The binder covered a surface of a bacterial acyl-CoA thioesterase formed by an exposed β-strand, the helices beside it and a histidine-bearing loop. All structures and binding effects described here were estimated by computation, and experiments would be needed to confirm them.

Target sequence: MENPFGELIGLRIDRQESGISELSLTVTPELLNPHQVVHGAVLYALADTGMGAALYPSLPEGHLCATIEIKMNYFAAVFSGEVVCHTRVINQGKRIANLESELFHDDRLVARANGNYAIFKPSSA

Starting minibinder, 64 residues: GEVSELEALLRFDELLAAAYEADDENGDGVVTVTISFFEDDEGRRVMRFYFPETDETYDFVLKQ

Predicted complex (target, then binder):
Amino acid sequence: MENPFGELIGLRIDRQESGISELSLTVTPELLNPHQVVHGAVLYALADTGMGAALYPSLPEGHLCATIEIKMNYFAAVFSGEVVCHTRVINQGKRIANLESELFHDDRLVARANGNYAIFKPSSA
Amino acid sequence: GEVSELEALLRFDELLAAAYEADDENGDGVVTVTISFFEDDEGRRVMRFYFPETDETYDFVLKQ
């Protein structure tokens, strides 16, 4: 496992294909803030990891991706149960990809995200 | 000073919780935040949280 934060919060990658990912997370008491609501950073991590997972299989050999910017919209609090994050690559250019994620609890949209990721070759220095 | 990304995210959670408390109770509100990464003029990596409803920006210089 090369994703220590994902292991800590119990993040699962249920589906990963070129341009698509589906991640999930079971809410545990450790993921709740003092108001008994899932931390917003957990939902952000689902979206950010989901975007990376959706984009990575489509990258040219030797290339990586990294977050430039993610806009999160939080619509409803989550208190328990499961959160599922569906991510799609919307447009992939040479240096920048745009992605979207939708987060669901009980089949209700609780958050969404749109993100821009950089695509680069690590040894270009 | 400099913080880890995890430390910045924990601070983000505090800001987000405050934003939720300031929101309208009748369900009209959505909390929006933009999370972005850039390098400052000194080459340090910065994680930025921007809350458009209040036009507030919080920058955290990340440890290497």
């Amino acid at each position: 496992m090369e994703n220590p934060f994902g292991e800590l919060i119990g993040l699962r990658i249920d589906r990963q294909e070129s341009g698509i990912s589906e991640l999930s997370l079971t809410v545990t008491p450790e993921l709740l803030n003092p108001h008994q609501v899932v931390h917003g950073a957990v939902l952000y991590a689902l979206a950010d990891t989901g975007m990376g997972a959706a984009l990575y299989p489509s990258l040219p050999e030797g290339h990586l991706c990294a977050t430039i910017e993610i806009k999160m919209n939080y619509f409803a609090a989550v208190f328990s149960g499961e959160v599922v994050c569906h991510t799609r690559v919307i447009n992939q250019g040479k240096r920048i990809a745009n992605l979207e994620s939708e987060l669901f609890h009980d089949d209700r949209l609780v958050a969404r995200a749109n993100g821009n990721y950089a695509i680069f070759k690590p040894s270009s220095a | 000073g400099e913080v880890s990304e995890l430390e910045a995210l924990l601070r983000f959670d505090e800001l987000l919780a405050a934003a939720y408390e300031a929101d309208d109770e009748n369900g009209d509100g959505v909390v929006t935040v933009t999370i972005s990464f850039f390098e400052d003029d000194e080459g340090r990596r910065v994680m930025r949280f921007y809350f458009p409803e209040t036009d507030e920006t919080y920058d955290f210089v990340l440890k290497q």

In the starting design, the binder's first strand paired with the target strand through backbone hydrogen bonds from Val31, Val33, Ile35 and Phe37. Its first helix lay across target His39, Gly40, Ala41, Tyr44 and Tyr74. All mutations were in the binder. Each variant was built on and compared with the best design so far, called the reference.

## Variant 1

Leu10Gln with Phe12Leu came out ahead of the starting design in the prediction. Helix position 10 made no lasting target contact before or after. At position 12, phenylalanine had rested on target Ala41 and Tyr74, whereas leucine kept only Ala41. The smaller side chain may have fitted more easily, but the contacts did not explain the gain or single out either mutation. Both were carried forward.

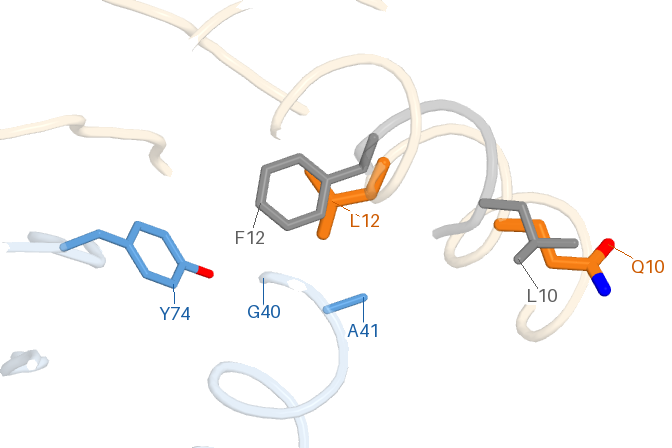
Phe12Leu and Leu10Gln, with old side chains in gray, new ones in orange, and target Gly40, Ala41 and Tyr74 in blue. Only one of the repeated predictions is pictured each time, with dashes for its possible hydrogen bonds; some don't hold up in repeat predictions, and the text doesn't count them.

## Variant 2

Asp13Leu with Thr32Leu was expected to be a much weaker binder and was discarded. In the reference, binder Asp13 lay against target His39 and hydrogen-bonded to the Ala41 backbone, while binder Thr32 touched target Lys71 and hydrogen-bonded to Asn73. Leucine side chains can form neither bond, a plausible cause, although the variant could not be placed reliably on the target.

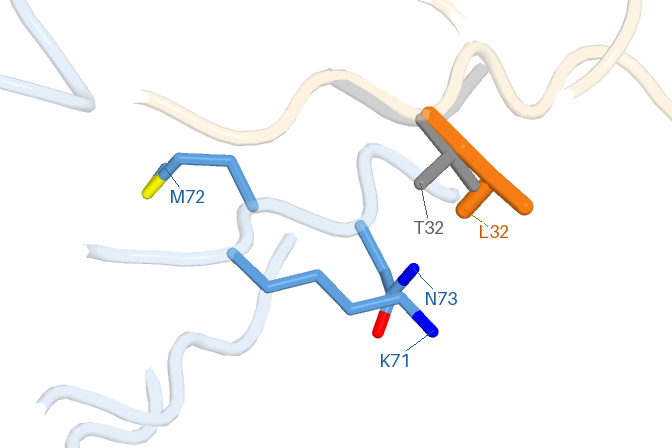
Thr32Leu, superimposed on the reference pose, with target Lys71, Met72 and Asn73.

## Variant 3

The prediction put Leu16Ala with Ser36Thr behind the reference. Binder Leu16 had reached from the helix to target Gly40 and Tyr74; alanine held neither contact, and binder Tyr20 also lost its contact with Tyr74. On the strand, Thr36 only grazed target Ile68 and Glu69, where serine had packed against Glu69. Looser packing at either site could have been responsible.

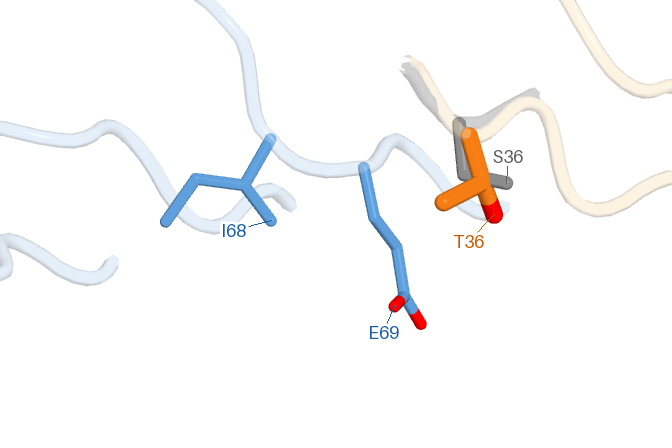
Ser36Thr with target Ile68 and Glu69.

## Variant 4

Asp13Phe with Val33Leu fell far behind in the prediction. Binder position 33 kept its backbone bond to target Met72, but Phe13 retained none of the aspartate's contacts with target His39 and Ala41. This suggested that a bulky nonpolar ring suited that polar site poorly.

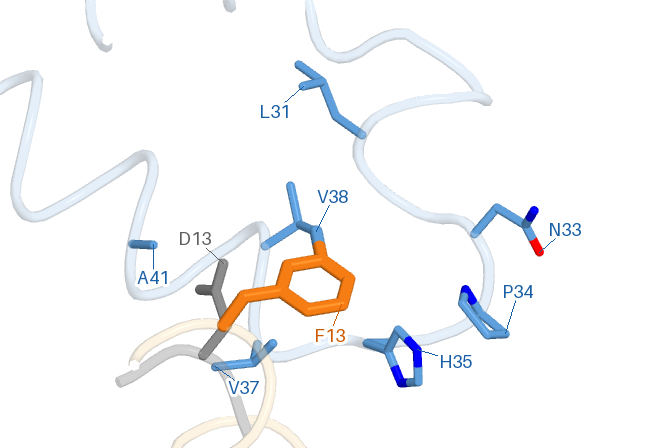
Asp13Phe with target residues including Asn33, His35 and Ala41.

## Variant 5

Leu16Val with Ile35Val was expected to give a weaker binder. Binder Val16 still touched target Gly40 and Tyr74, and Val35 still met target Tyr44 and paired with Ile70. Contacts even appeared between binder Leu12 and target Tyr44, and between binder Glu21 and target His35. The contacts thus left the decline unexplained, though the shorter side chains may have filled their sites less fully.

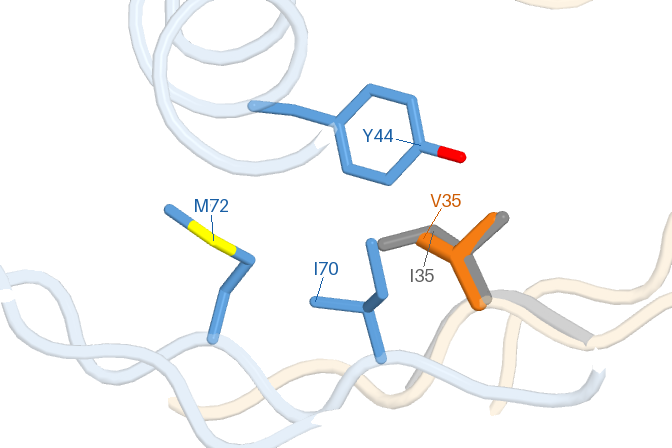
Ile35Val with target Tyr44, Ile70 and Met72.

## Variant 6

Two strand mutations, Thr32Ser and Ile35Glu, together came out far behind in the prediction. Ser32 kept the hydrogen bond to target Asn73 but lost the packing on Lys71. Glu35 remained against target Tyr44 and paired with Ile70, so the penalty may have come from partly burying a charge where isoleucine had been.

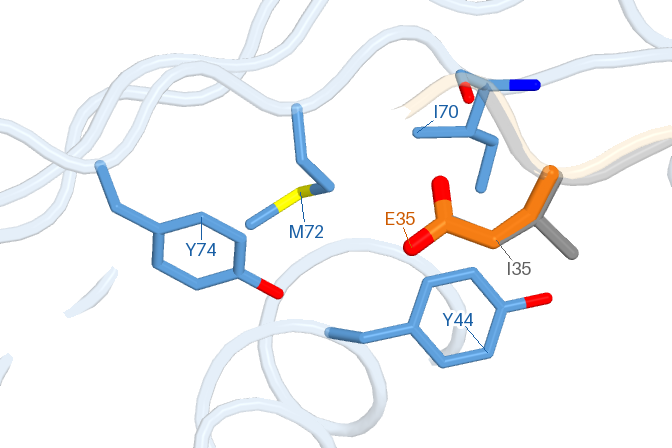
Ile35Glu with target Tyr44, Ile70, Met72 and Tyr74.

## Variant 7

Ala17Gln with Tyr20Ala was expected to be a stronger binder and became the new reference. On the binder helix, Ala17 had scarcely reached target Asn33, whereas the longer, polar glutamine hydrogen-bonded to it and lay against target His35. Binder Glu21 also gained a hydrogen bond to that histidine. Ala20 gave up the tyrosine's contact with target Tyr74. Better engagement of the target loop probably helped, although the mutations were not tested separately.

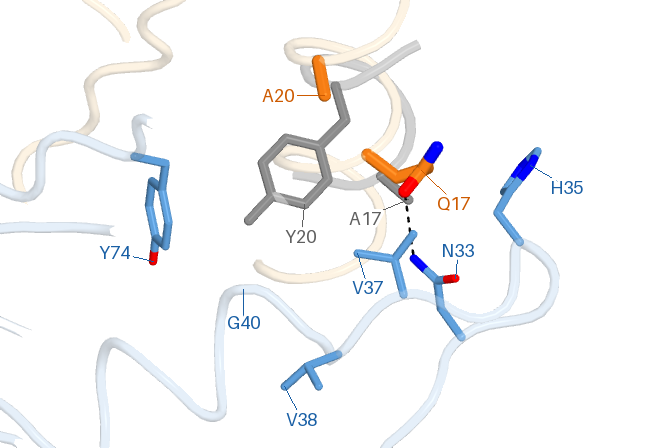
Ala17Gln and Tyr20Ala with target residues including Asn33, His35 and Tyr74.

## Variant 8

Leu16Asp with Val31Thr trailed the new reference by a wide margin in the prediction. Thr31 preserved both backbone pairing and packing with target Tyr74. Asp16, however, lost target Gly40 and only brushed Tyr74, consistent with a charge being unsuited to this nonpolar patch. Binder Glu21 also lost its bond to target His35, and Met47, on the binder's second strand, lost contact with target Tyr44.

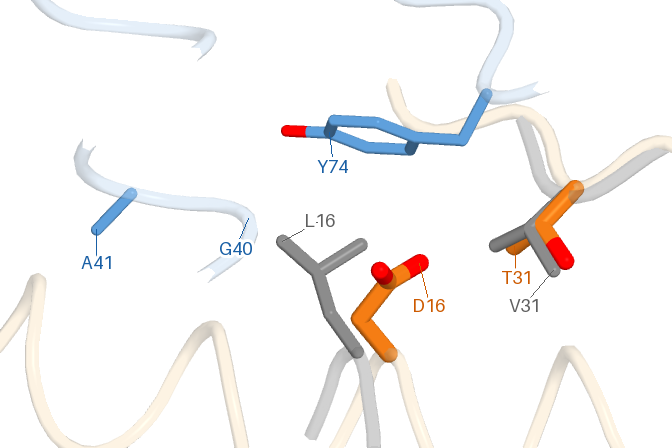
Val31Thr and Leu16Asp with target Gly40, Ala41 and Tyr74.

## Variant 9

Leu9Val with Thr34His was expected to bind more weakly. Helix residue Leu9 had packed against target Phe5 and Tyr44; valine met Ala41 instead, and binder Leu12 lost its own contact with that alanine. Strand position 34 switched from target Glu69 to Lys71. Losing the aromatic contacts was a plausible cause, but the histidine could also have contributed.

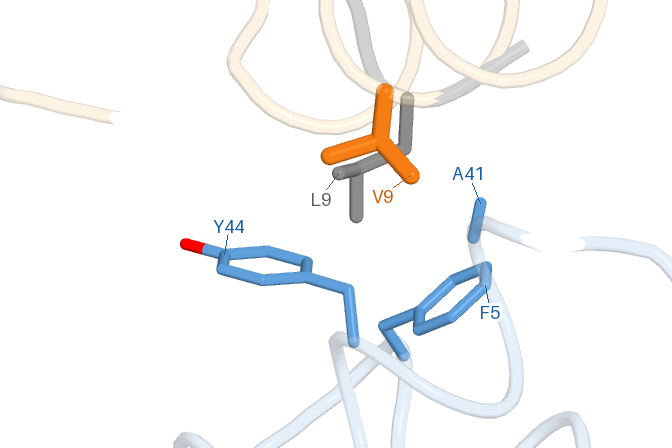
Leu9Val with target Phe5, Ala41 and Tyr44.

## Variant 10

Combining Leu16Asp with Phe37Leu left the design far behind in the prediction. Leu37 maintained the contact with target Thr67 and the backbone bond to Ile68. Asp16 touched target Tyr74 but no longer Gly40, and binder Met47 again lost target Tyr44. The cost of stripping water from the aspartate seemed the likelier explanation.

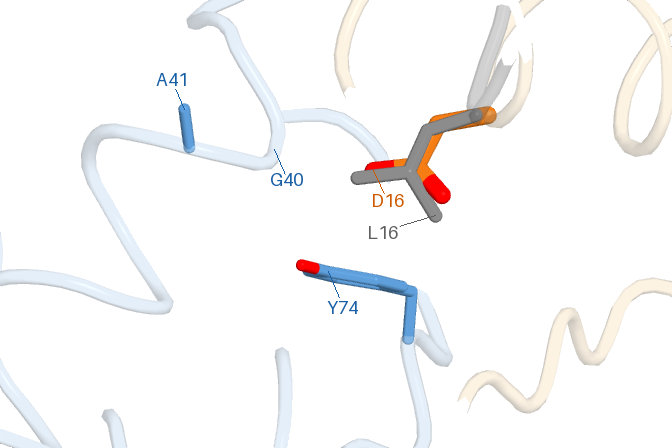
Leu16Asp with target Gly40, Ala41 and Tyr74.

## Variant 11

Leu16Asp with Gly29Asp was expected to be a much weaker binder. Binder loop position 29 only skimmed target Tyr74 and Phe75 with either residue. Asp16 kept target Tyr74 without Gly40, and binder Met47 lost target Tyr44. Similar losses alongside three different mutations pointed to Leu16Asp as the common cause.

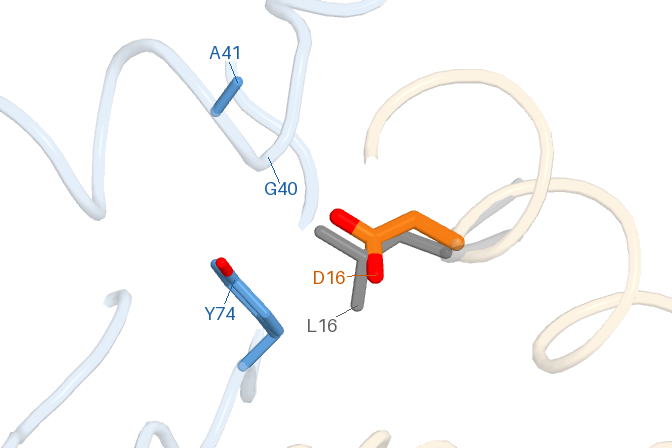
Leu16Asp shown with target Gly40, Ala41 and Tyr74.

## Variant 12

Phe37Leu with Glu42Gln came out about level in the prediction, and the reference was retained. Like phenylalanine, Leu37 touched target Thr67 and paired with Ile68, while binder loop position 42 had no stable target contact before or after. Binder Ser36 exchanged packing on target Glu69 for a hydrogen bond, and binder Met47 lost target Tyr44. Apparently neither the ring at position 37 nor the methionine contact was essential, further implicating Leu16Asp in variant 10.

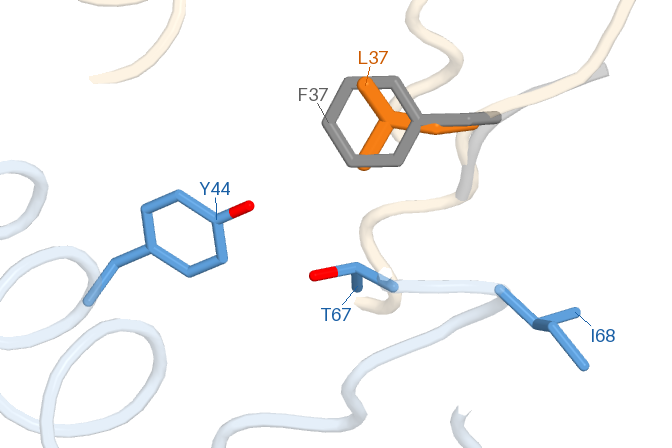
Phe37Leu with target Tyr44, Thr67 and Ile68.

## Variant 13

For Asp13Leu with Phe37Tyr, much weaker binding was expected. Leu13 still lay against target His39 but lost the hydrogen bonds to that residue and the Gly40 backbone, and binder Glu21 let go of target His35. Tyr37 kept the strand contacts and added a hydrogen bond to target Tyr44, which apparently could not offset the polar contacts lost from the helix.

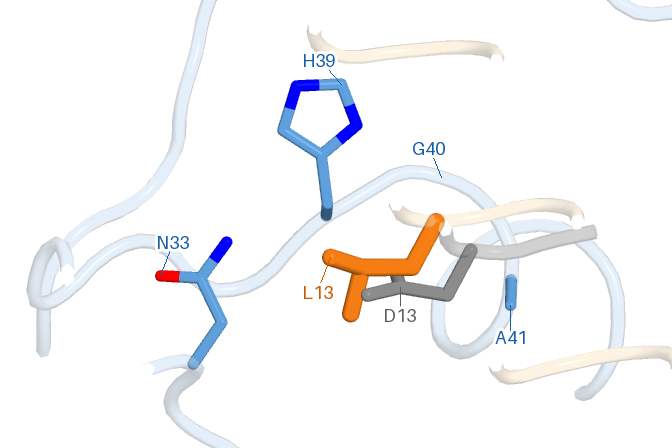
Asp13Leu with target Asn33, His39, Gly40 and Ala41.

## Variant 14

Val31Ser with Ser36Gly came out behind in the prediction. Ser31 kept the backbone bond to target Tyr74 but no longer packed against it, and Gly36 made only glancing contact with target Ile68 and Glu69, where serine had rested on Glu69. Both mutations removed side-chain bulk and introduced residues less inclined to form a strand, either of which may have mattered.

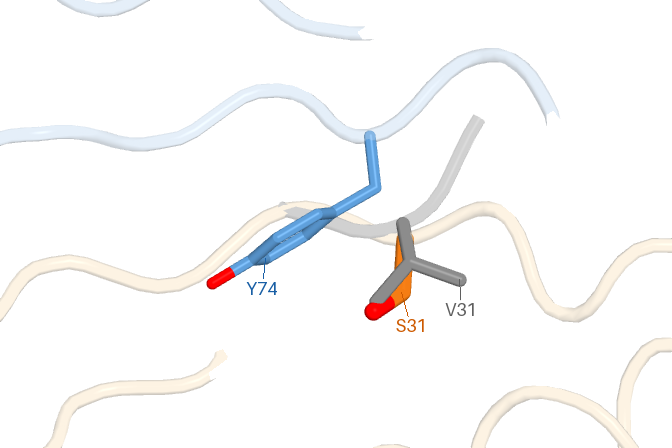
Val31Ser with target Tyr74.

## Variant 15

Glu21Asp with Asp41Pro was expected to bind about as well as the reference and was not adopted. The shorter Asp21 lost the hydrogen bond to target His35 and hardly reached it, while binder loop position 41 made no persistent target contact in either form. The bond from Glu21 therefore seemed to contribute little.

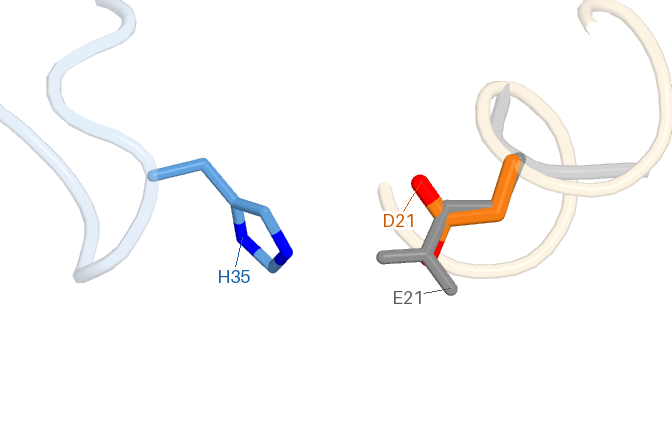
Glu21Asp with target His35.

## Variant 16

The prediction placed Asp13Asn with Val33Leu behind the reference. Leu33 preserved the pairing with target Met72. Asn13 stayed against target His39 without hydrogen-bonding to it, and bonded to the target backbone at Ala41 instead of Gly40. The setback was milder than that of variant 4, which carried Val33Leu on an earlier reference, suggesting that a neutral amide could partly replace the carboxylate.

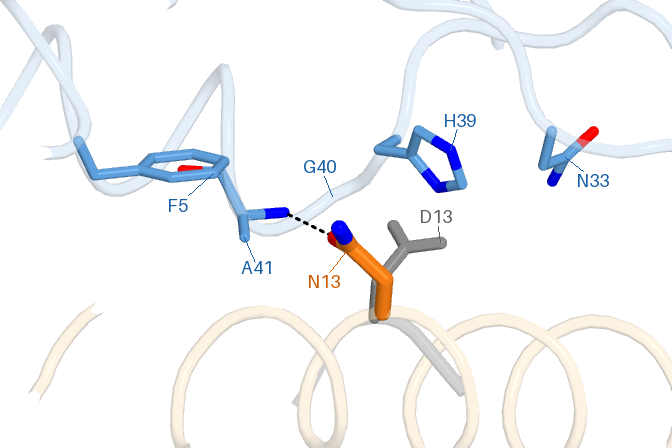
Asp13Asn with target residues including His39, Gly40 and Ala41.

## Variant 17

Leu6Phe with Asp13Tyr, both on the helix, was expected to yield a much weaker binder. Phe6 kept the contact with target Phe5 and added Leu8. Tyr13 rested on target His39 and Ala41 but made none of the aspartate's hydrogen bonds, a loss that probably outweighed any added packing.

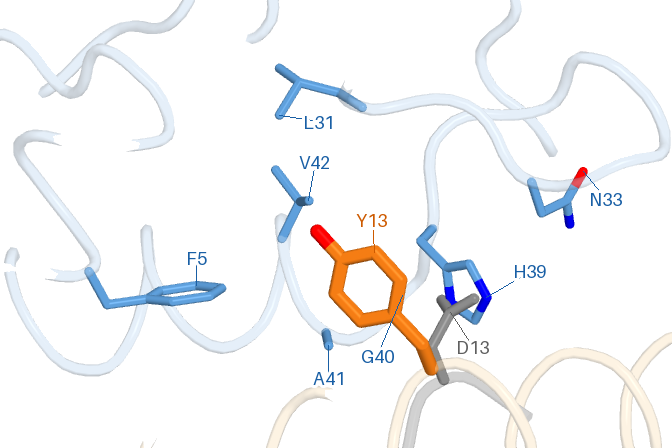
Asp13Tyr with target residues including Asn33, His39, Gly40 and Ala41.

## Variant 18

Asp13His with Phe37Trp came out far behind in the prediction. His13 touched target Asn33 and still hydrogen-bonded to His39, but lost the bond to the Gly40 backbone. Binder Gln17 also lost its bond to target Asn33. Trp37 kept the strand contacts and gained target Tyr44, which binder Met47 no longer touched. The larger histidine may have disrupted the polar network, though a cost from tryptophan could not be excluded.

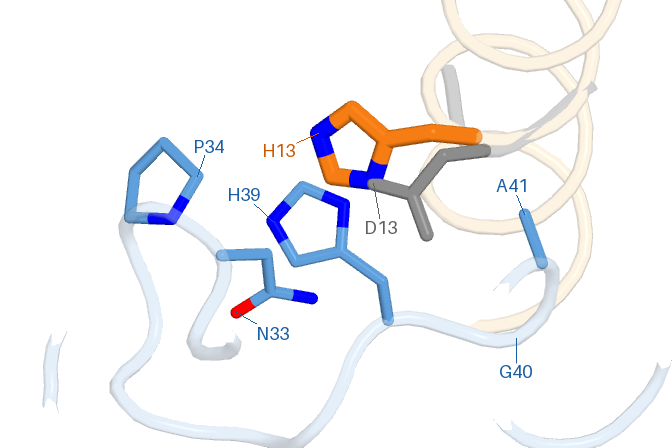
Asp13His with target residues including Asn33, His39 and Gly40.

## Variant 19

Gln17Gly with Val31His was expected to be a weaker binder, so the reference stood. His31 retained valine's backbone bond and packing with target Tyr74. Gly17 lost the hydrogen bond to target Asn33 and the contact with His35. That loss, perhaps with glycine's tendency to destabilize helices, offered the simplest explanation.

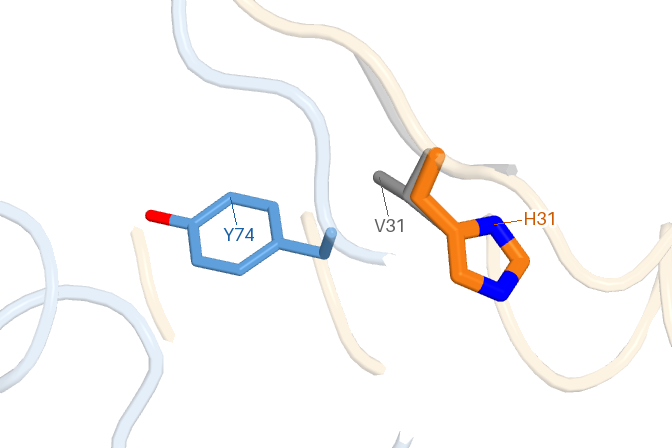
Val31His with target Tyr74.

## What the predictions favored

The best design overall was variant 7, carrying Leu10Gln, Phe12Leu, Ala17Gln and Tyr20Ala. It was expected to be a much stronger binder than the starting design, and its interface was predicted with confidence.

Final sequence: GEVSELEALQRLDELLQAAAEADDENGDGVVTVTISFFEDDEGRRVMRFYFPETDETYDFVLKQ

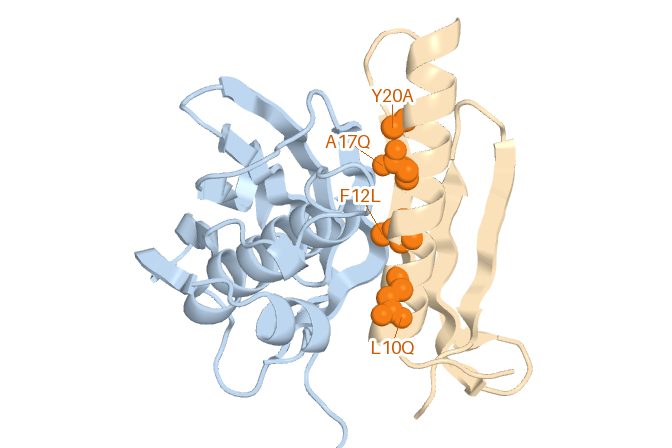
The final complex, with the target in pale blue, the binder in pale orange and side chains that differ from the start as orange spheres.

On the binder helix, the predictions favored aspartate at position 13, where a compact carboxylate could bond to both target His39 and the backbone near Gly40. Every variant that replaced it fell behind, and those with leucine or a ring fell far behind. They also favored leucine at 16 over target Gly40 and Tyr74, leucine at 9 against target Phe5 and Tyr44, and glutamine at 17 reaching target Asn33 and His35. Aromatic residues were not needed at binder positions 12 and 20.

On the binder strand, the predictions favored backbone pairing with target Ile68 to Tyr74, supported by nonpolar side chains: valine at 31 against target Tyr74 and isoleucine at 35 against target Tyr44. Leucine appeared to be tolerated at 37. Because mutations came in pairs, these preferences remained inferences. The changes to avoid were replacing Asp13, placing a negative charge at 16 or 35, and shortening the nonpolar side chains at 9, 16, 31 and 35.